The target was a four helix bundle protein from the Bacteroidota/Chlorobiota group.

Target sequence: MNSFEDLEVWKHCRLYRIAIRETLKTFPREEKYLLIDQLARCSRSVTANIAEGHGRFHYADNLKFCRNARGSLNETLDHLICANDENIITTEKLNELRTSYENCFRLLNGYIAYLKTRLDQSKG

Starting nanobody, numbered sequentially along the chain: EVQLVESGGGLVQAGESLRLSCAASGSISNIRRMGWYRQPPGKQREGVAAIYSNGNTSYAESVKGRFAISKANAKNTVYLQMNSLRPEDTAVYYCKVYAGFDTYWGQGTQVTVSS

Predicted structure:
Amino acid sequence: MNSFEDLEVWKHCRLYRIAIRETLKTFPREEKYLLIDQLARCSRSVTANIAEGHGRFHYADNLKFCRNARGSLNETLDHLICANDENIITTEKLNELRTSYENCFRLLNGYIAYLKTRLDQSKG
Amino acid sequence: EVQLVESGGGLVQAGESLRLSCAASGSISNIRRMGWYRQPPGKQREGVAAIYSNGNTSYAESVKGRFAISKANAKNTVYLQMNSLRPEDTAVYYCKVYAGFDTYWGQGTQVTVSS
């Protein structure tokens, strides 16, 4: 079975998304449509783009979606830093999530590198 | 010391527009986001719009398509363009700036929309 659910990058980004969602429960209610919404959307965009790219037959299409996922992944960290700067989350919580982000970033870059290699081979 | 100066509030008729502005005085560094919040009569304060350091914007569902947030980086000023105003937009509007480890609030400006 070659579902996107078998991808290590997807599995870890899913765990990261879940951790963000749990953390968002502690945010002030006035952020519901602002920082909460931004974080929820970009964290979901990471896994969604990985899954959609996996469903594409062409490596070039998959790669484009994975690059979009990487952009969304970086956006999650920027918003988490913003939340920490505003004392919405503790530095301890930020560092915990940063560690998860770093693992996701490493895996995503590895998957992108793999796709680039497969794309080059498919043209050759 | 940083102070936020809000302006542009007032009394308007439903369907009209207002532009709120919020200018930061003093030295502010490391601005992560700037935003507008409002407190309707007898209700809890709610977020209206924010603009983030990466240029993204966010809006409350009730104001999407009618309100637009923008900033003038050179002036440390954030604006809220409020079009097609409705009576339910009546509130005290507050500017908030998130810089470094500090949060700054304006004093608030009254917006009243009559039918």

All structures and binding outcomes described here were predicted by computer, and none came from an assay.

The first mutant put lysine in place of Arg32 in CDR1, and leucine in place of Tyr52 and lysine in place of Asn56 in CDR2. Set against the starting nanobody, it was predicted to be a weaker binder. Arg32 had formed salt bridges with the target's Asp78 and Asp85, and Asn56 a hydrogen bond with its Glu75. Tyr52 had hydrogen-bonded to the target backbone at Leu34 and Leu35 while resting against Gln38 and His79. The mutant could not be placed reliably, so its contacts were unknown, and the starting design remained the current lead.

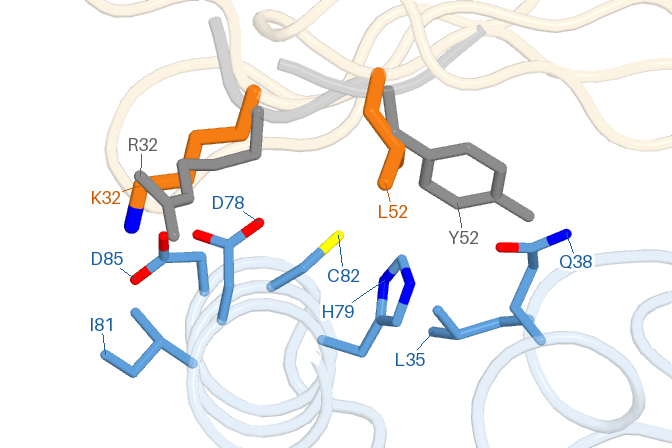
Leucine at 52 and lysine at 32 (orange, old side chains gray), overlaid on the starting pose near target Leu35, His79, Asp78 and Asp85 (blue). Only one of the repeated predictions is pictured each time, with dashes for its possible hydrogen bonds; only those that persist from model to model count as bonds in the text.

Next came lysine in place of Arg32, lysine in place of Asn56, isoleucine in place of Ser58 in CDR2, and asparagine in place of Gly100 in CDR3. Once these were introduced, the predicted interaction strengthened greatly, and the pose shifted. Ile58 added the target's Leu35 to the Leu34 and Gln38 that serine had touched, plausibly burying more nonpolar surface. Lys56 left Glu75 for a salt bridge with target Asp78, a hydrogen bond with His79 and contact with Cys82. Lys32 merely rested against Asp85, and Asn100 made no lasting contact. Both lysines had appeared in the previous mutant, so they alone did not guarantee a gain. All four substitutions were carried forward into the current lead.

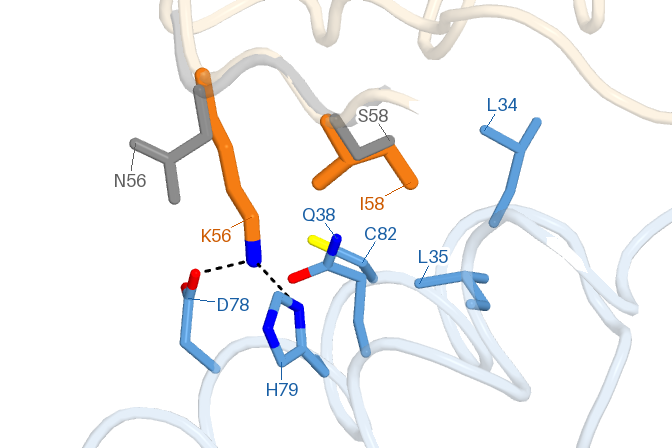
Isoleucine at 58 and lysine at 56 with target Leu34, Leu35, Gln38, Asp78 and His79, the old binder overlaid on the new pose.

For arginine in place of Lys32, serine in place of Asn54, lysine in place of Thr57 and serine in place of Ile58, the predicted binding outlook was strongly negative. Binder positions 54 and 57 made no lasting contact before or after. Ser58 only grazed the target's Leu34 and Gln38, Arg32 only grazed Ile81 and Asp85, and the nanobody's Lys56 traded Asp78 for Glu75. Giving up isoleucine's nonpolar bulk probably contributed.

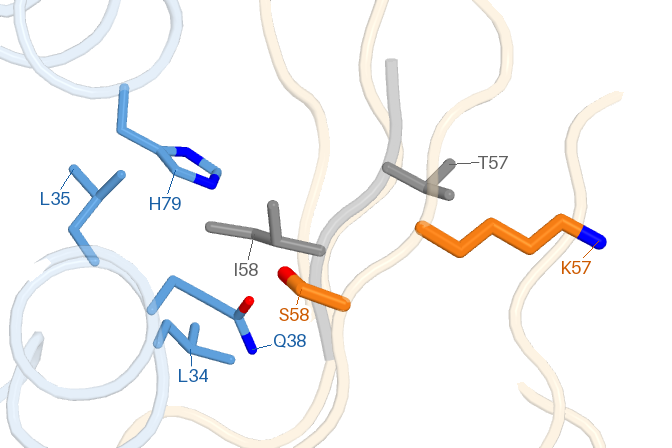
Serine at 58 and lysine at 57 with target Leu34, Leu35, Gln38 and His79.

With arginine in place of Lys32, tyrosine in place of Arg33 in CDR1 and leucine in place of Tyr98 in CDR3, the nanobody was expected to bind far less readily than the current lead. Arg33 had formed salt bridges with the target's Glu31 and Glu86, whereas the uncharged tyrosine only lay against Glu86. Leu98 also touched Glu86 but, lacking a hydroxyl, lost the hydrogen bond to target Asn87. A new salt bridge from Arg32 to Asp85 evidently did not compensate.

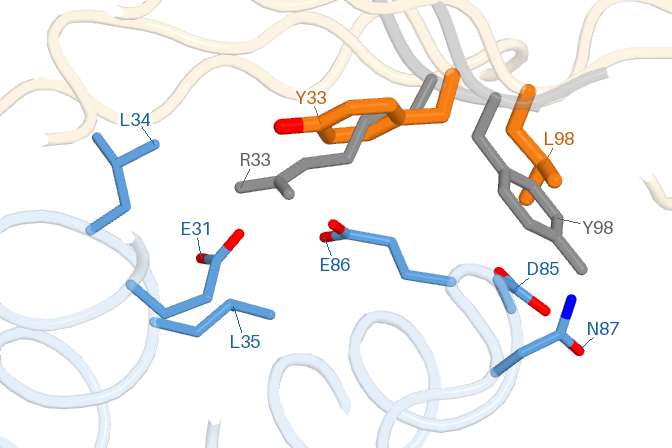
Tyrosine at 33 and leucine at 98 with target Glu31, Glu86 and Asn87.

Another mutant combined glutamine in place of Ala50 in CDR2, methionine in place of Tyr52, asparagine in place of Lys56 and phenylalanine in place of Tyr98. Its computed affinity came out far behind the current lead's. Asn56 kept none of lysine's contacts, and Met52 left the target's Cys82 to brush Asp78 and His79. Gln50, like alanine, hardly reached the target. Phe98 lay against Asp85 and Glu86 without bonding to Asn87, illustrating that a ring can preserve packing while losing a polar link.

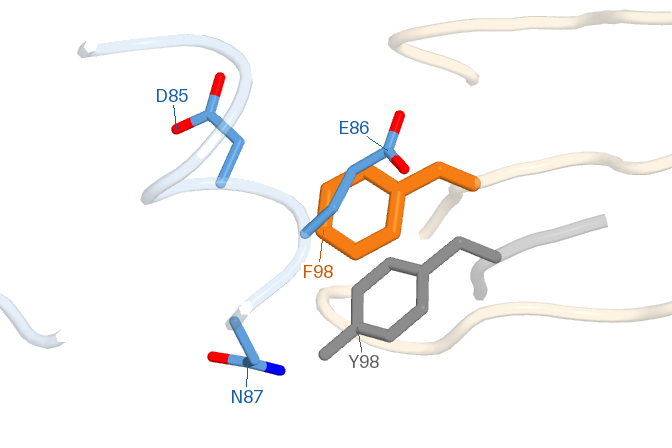
Phenylalanine at 98 with target Asp85, Glu86 and Asn87.

Together, isoleucine in place of Arg33, valine in place of Ile58, glutamate in place of Tyr59 in CDR2 and asparagine in place of Tyr98 were predicted to be highly detrimental to binding. Ile33 touched the target's Asp85 and Glu86 but could form no salt bridges. Valine, one carbon shorter than isoleucine, no longer reached target Leu35, and Asn98 lost the bond to Asn87. Binder position 59 stayed peripheral, so the other three substitutions seemed likelier causes.

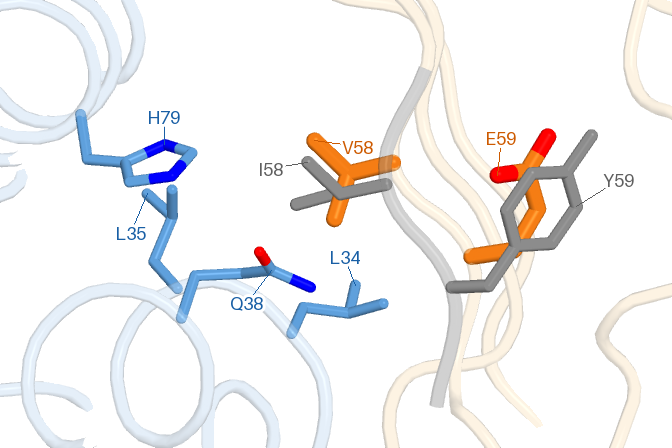
Valine at 58 and glutamate at 59 with target Leu34, Leu35 and Gln38.

The mutant with aspartate in place of Tyr52, alanine in place of Ile58 and arginine in place of Tyr98 was modelled as a much weaker binder than the current lead. No dependable pose emerged. The old side chains had covered the target's Cys82, Leu34 and Leu35 and bonded to Asn87. Alanine offers little nonpolar surface, and aspartate may have been unwelcome beside such an acidic face.

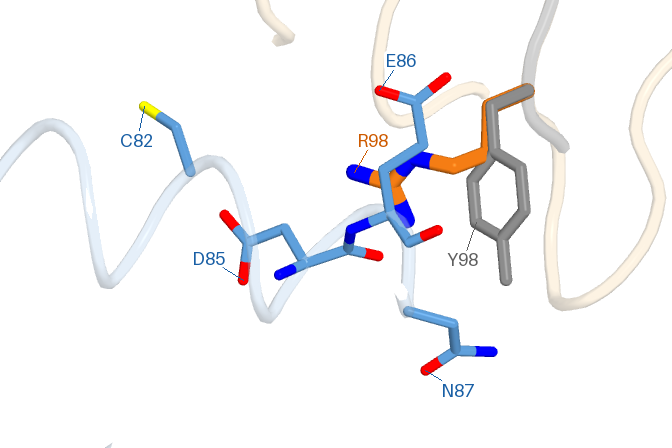
Arginine at 98, overlaid on the lead's pose near target Asp85, Glu86 and Asn87.

Once arginine in place of Lys32, serine in place of Asn54, glycine in place of Lys56 and leucine in place of Ile58 were introduced, the predicted interaction weakened sharply. Leu58 kept isoleucine's partners, Arg32 gained a salt bridge with the target's Asp85, and position 54 remained out of contact. Glycine, with no side chain, gave up target Asp78, His79 and Cys82. That made position 56 the leading suspect, although it had not been changed alone.

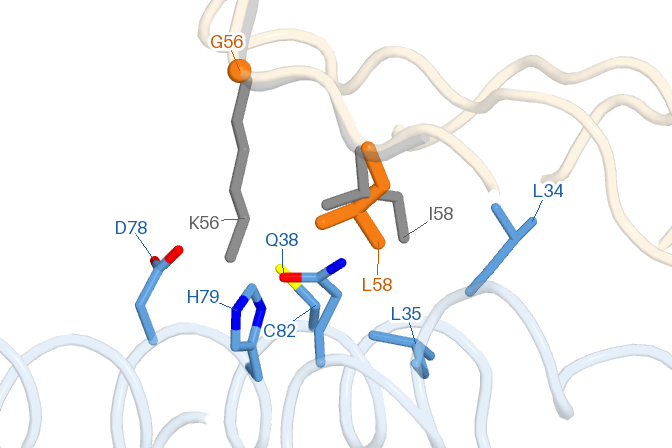
Leucine at 58 and glycine at 56 with target Leu34, Leu35, Asp78, His79 and Cys82.

For lysine in place of Arg33, leucine in place of Tyr52, proline in place of Tyr59 and asparagine in place of Tyr98, the computed outlook for binding was very unfavorable. The mutant had no trustworthy placement, so contacts could not explain the result. Lysine preserved the charge that had paired with the target's Glu31 and Glu86, but it is shorter than arginine and offers fewer hydrogen bonds. Proline might also have distorted the nanobody's backbone.

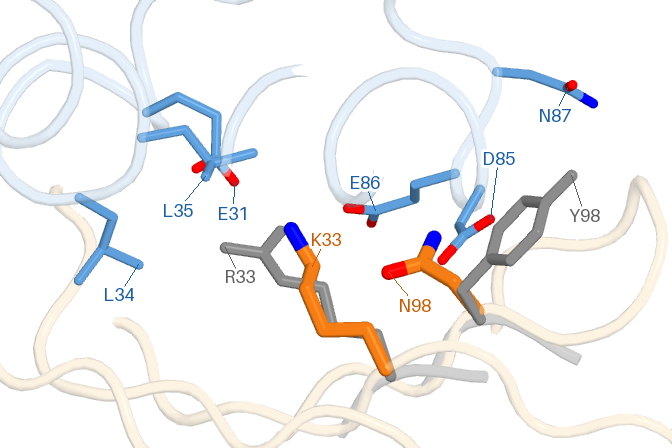
Lysine at 33 and asparagine at 98, overlaid on the lead's pose near target Glu31, Glu86 and Asn87.

Carrying glutamate in place of Arg33, lysine in place of Tyr59 and tryptophan in place of Tyr98, the nanobody was predicted to bind much less readily. Its position on the target was uncertain. In the lead's pose, Glu33 would have faced the two target glutamates that arginine had attracted, making repulsion a reasonable guess. Tryptophan also lacked the hydroxyl of Tyr98.

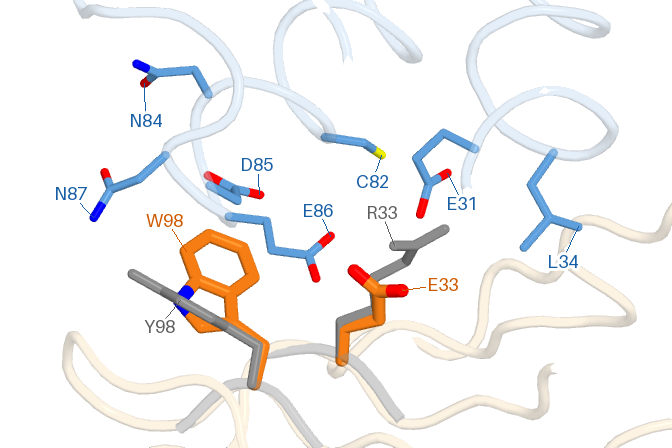
Glutamate at 33 and tryptophan at 98, overlaid on the lead's pose near target Glu31, Glu86 and Asn87.

With tyrosine in place of Arg33, histidine in place of Lys56 and glycine in place of Tyr98, the modelled affinity fell well behind that of the current lead. The salt bridges from binder position 33 disappeared again. His56, shorter than lysine and usually neutral, managed only a hydrogen bond to the target's Asp78, and Gly98 lost both Glu86 and Asn87. The nanobody's Tyr52 picked up a hydrogen bond to Glu86, apparently too little to offset these losses.

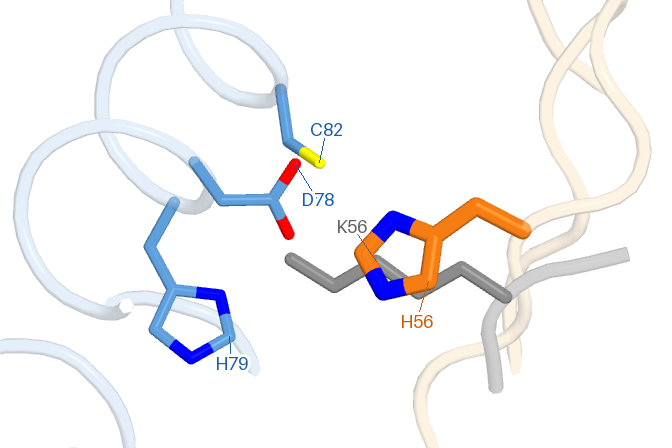
Histidine at 56 with target Asp78, His79 and Cys82.

Leucine in place of Lys32, phenylalanine in place of Ile58, leucine in place of Tyr59 and glutamine in place of Lys96 in CDR3 were, as a set, predicted to harm binding severely. No reliable complex was obtained. Lys96 had formed salt bridges with the target's Glu30 and Glu86, and the mutant removed both this positive charge and the one beside Asp85. Phenylalanine may also have been too bulky against target Leu34 and Leu35.

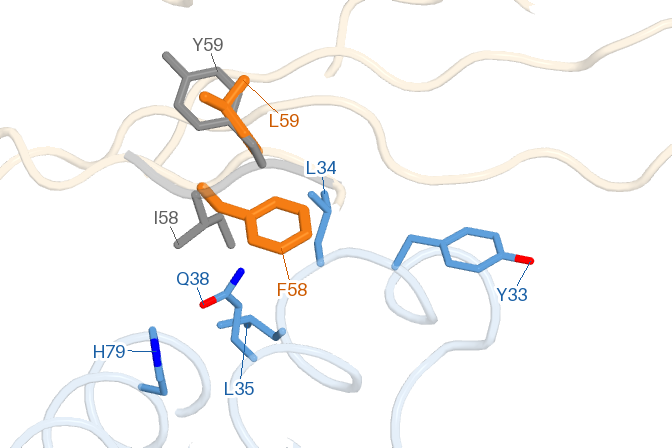
Phenylalanine at 58 and leucine at 59, overlaid on the lead's pose near target Tyr33, Leu34, Leu35 and Gln38.

The mutant bearing histidine in place of Arg33, serine in place of Tyr52 and methionine in place of Tyr98 was expected to be a far weaker binder than the current lead. Its pose was unresolved. Histidine was presumably a poor stand-in for arginine between the target's Glu31 and Glu86, serine offered little to cover Cys82, and methionine lacked a hydroxyl for Asn87.

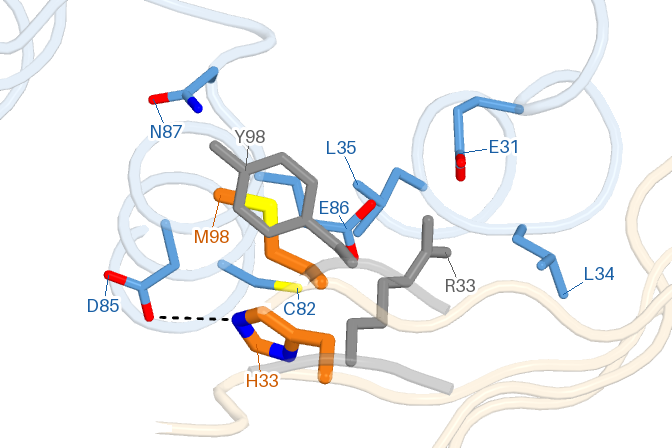
Histidine at 33 and methionine at 98 with target Glu31, Glu86 and Asn87.

After glycine in place of Arg33, phenylalanine in place of Tyr52 and glutamate in place of Lys96 were introduced, the computed interaction weakened greatly. The new contacts could not be established. Both of the nanobody's salt-bridge partners for target Glu86 were gone, and one had become an acid, which probably mattered more than the hydroxyl missing at position 52.

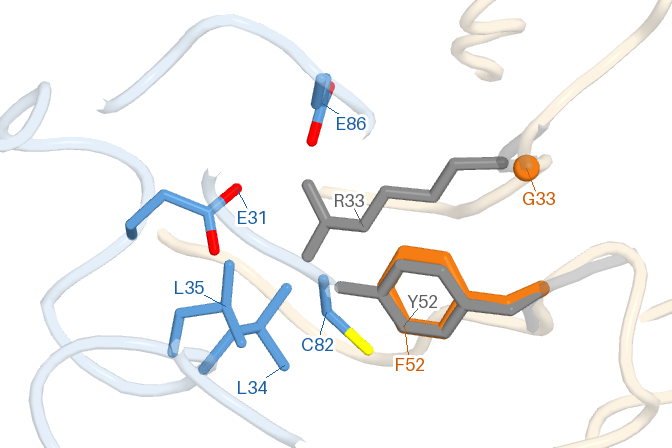
Phenylalanine at 52 and glycine at 33, overlaid on the lead's pose near target Glu31, Leu35, Cys82 and Glu86.

For isoleucine in place of Arg33, phenylalanine in place of Tyr52, alanine in place of Ile58 and tyrosine in place of Lys96, the predicted binding outlook was decidedly poor. The mutant found no convincing pose. It lacked the same two positive charges, this time without an added acid, and had also lost most of the side chain that covered the target's Leu34 and Leu35. Either loss could have contributed.

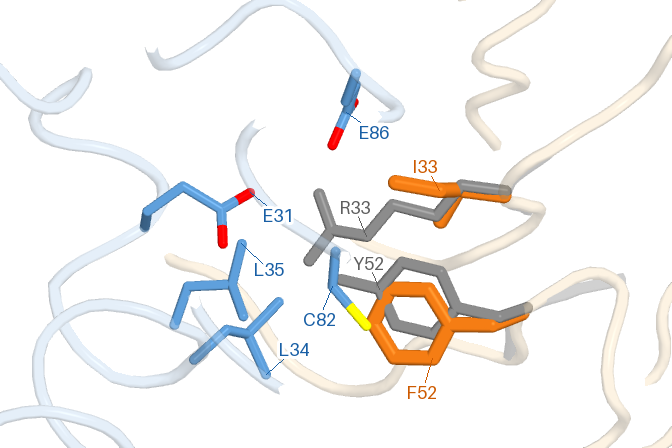
Isoleucine at 33 and phenylalanine at 52, overlaid on the lead's pose near target Glu31, Leu35, Cys82 and Glu86.

Given asparagine in place of Arg33, leucine in place of Ile58 and asparagine in place of Tyr59, the nanobody was predicted to bind less readily. Asn33 replaced two salt bridges with a hydrogen bond to the target's Glu86, Leu58 kept isoleucine's partners, and position 59 remained marginal. The binder's framework residues Tyr37 and Gly47 lost hydrogen bonds to Glu31 and Glu30, respectively, though its Tyr52 gained one to Glu31. The drop was milder than in other mutants lacking Arg33, perhaps because some polar contact survived.

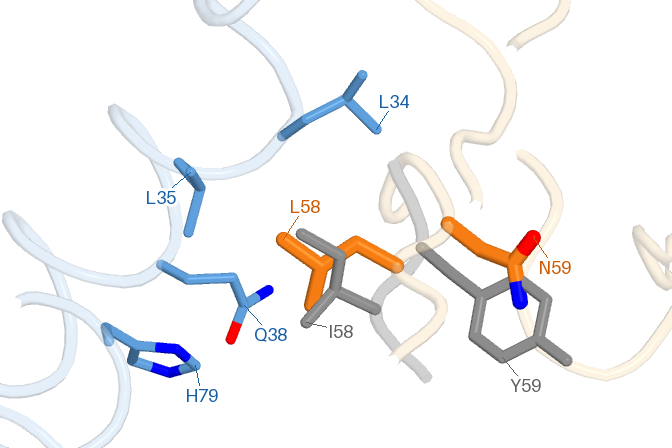
Leucine at 58 and asparagine at 59 with target Leu34, Leu35 and Gln38.

With phenylalanine in place of Ser29 in CDR1, leucine in place of Tyr52 and alanine in place of Thr57, the predicted affinity came out ahead of the current lead's. Binder positions 29 and 57 made no lasting contact before or after. Leu52 kept the target's Cys82 and added Leu35, a suitable setting for an aliphatic side chain. The nanobody's Ser53 and Asn54 gained hydrogen bonds to Asp85 and Asp78, respectively, while Lys56 left Asp78 and His79. Leucine may have let CDR2 settle differently, but it had also appeared in two losing mutants, so any benefit probably depended on the accompanying residues. All three substitutions were kept.

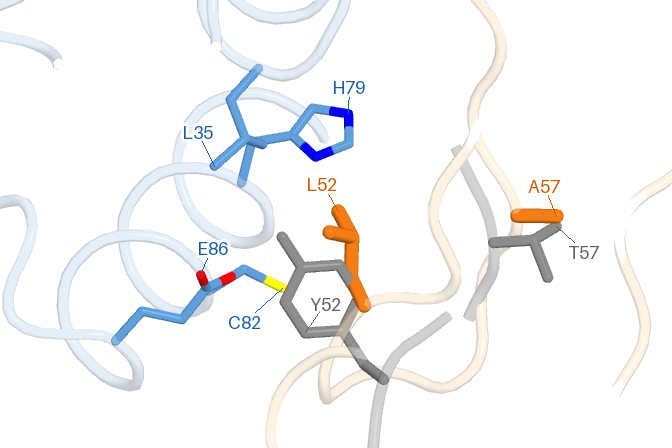
Leucine at 52 and alanine at 57 with target Leu35, His79 and Cys82.

That mutant was the best design overall, with a confidently modelled interface and much stronger predicted binding than the starting nanobody. It carried Phe29, Lys32, Leu52, Lys56, Ala57, Ile58 and Asn100.

Final sequence: EVQLVESGGGLVQAGESLRLSCAASGSIFNIKRMGWYRQPPGKQREGVAAILSNGKAIYAESVKGRFAISKANAKNTVYLQMNSLRPEDTAVYYCKVYANFDTYWGQGTQVTVSS

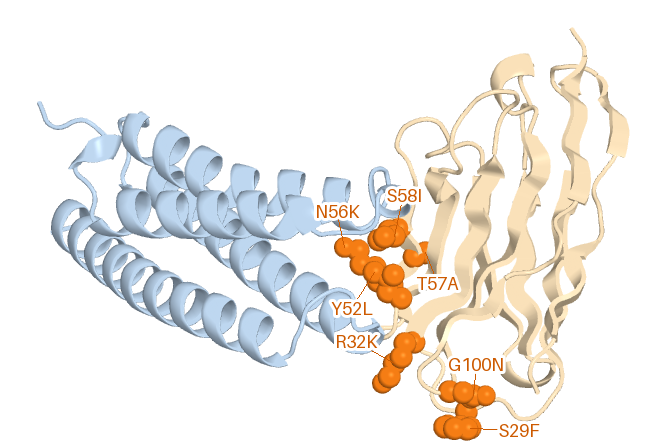
The final complex, with the target pale blue, the binder pale orange and side chains that differ from the start as orange spheres.

For this target, the predictions favored nonpolar packing surrounded by positive and polar groups that met its many acids. On the binder, isoleucine at 58 covered target Leu34, Leu35 and Gln38, and leucine at 52 covered Leu35 and Cys82. Arg33 paired with Glu31 and Glu86, Lys32 lay against Asp85, and Lys56 reached an acid, Glu75 in the final design. Tyr98 supplied a ring against Glu86 and a hydrogen bond to Asn87, while Ser53 and Asn54 bonded to Asp85 and Asp78. The framework helped too, with Tyr37 and Gly47 bonding to target Glu31 and Glu30.

The predictions disfavored replacing the binder's Arg33, Lys56, Lys96 or Tyr98, shrinking position 58, or putting acids at 33, 52 or 96. Because every mutant combined several substitutions, these preferences remained inferences, best supported where the same contact was lost repeatedly.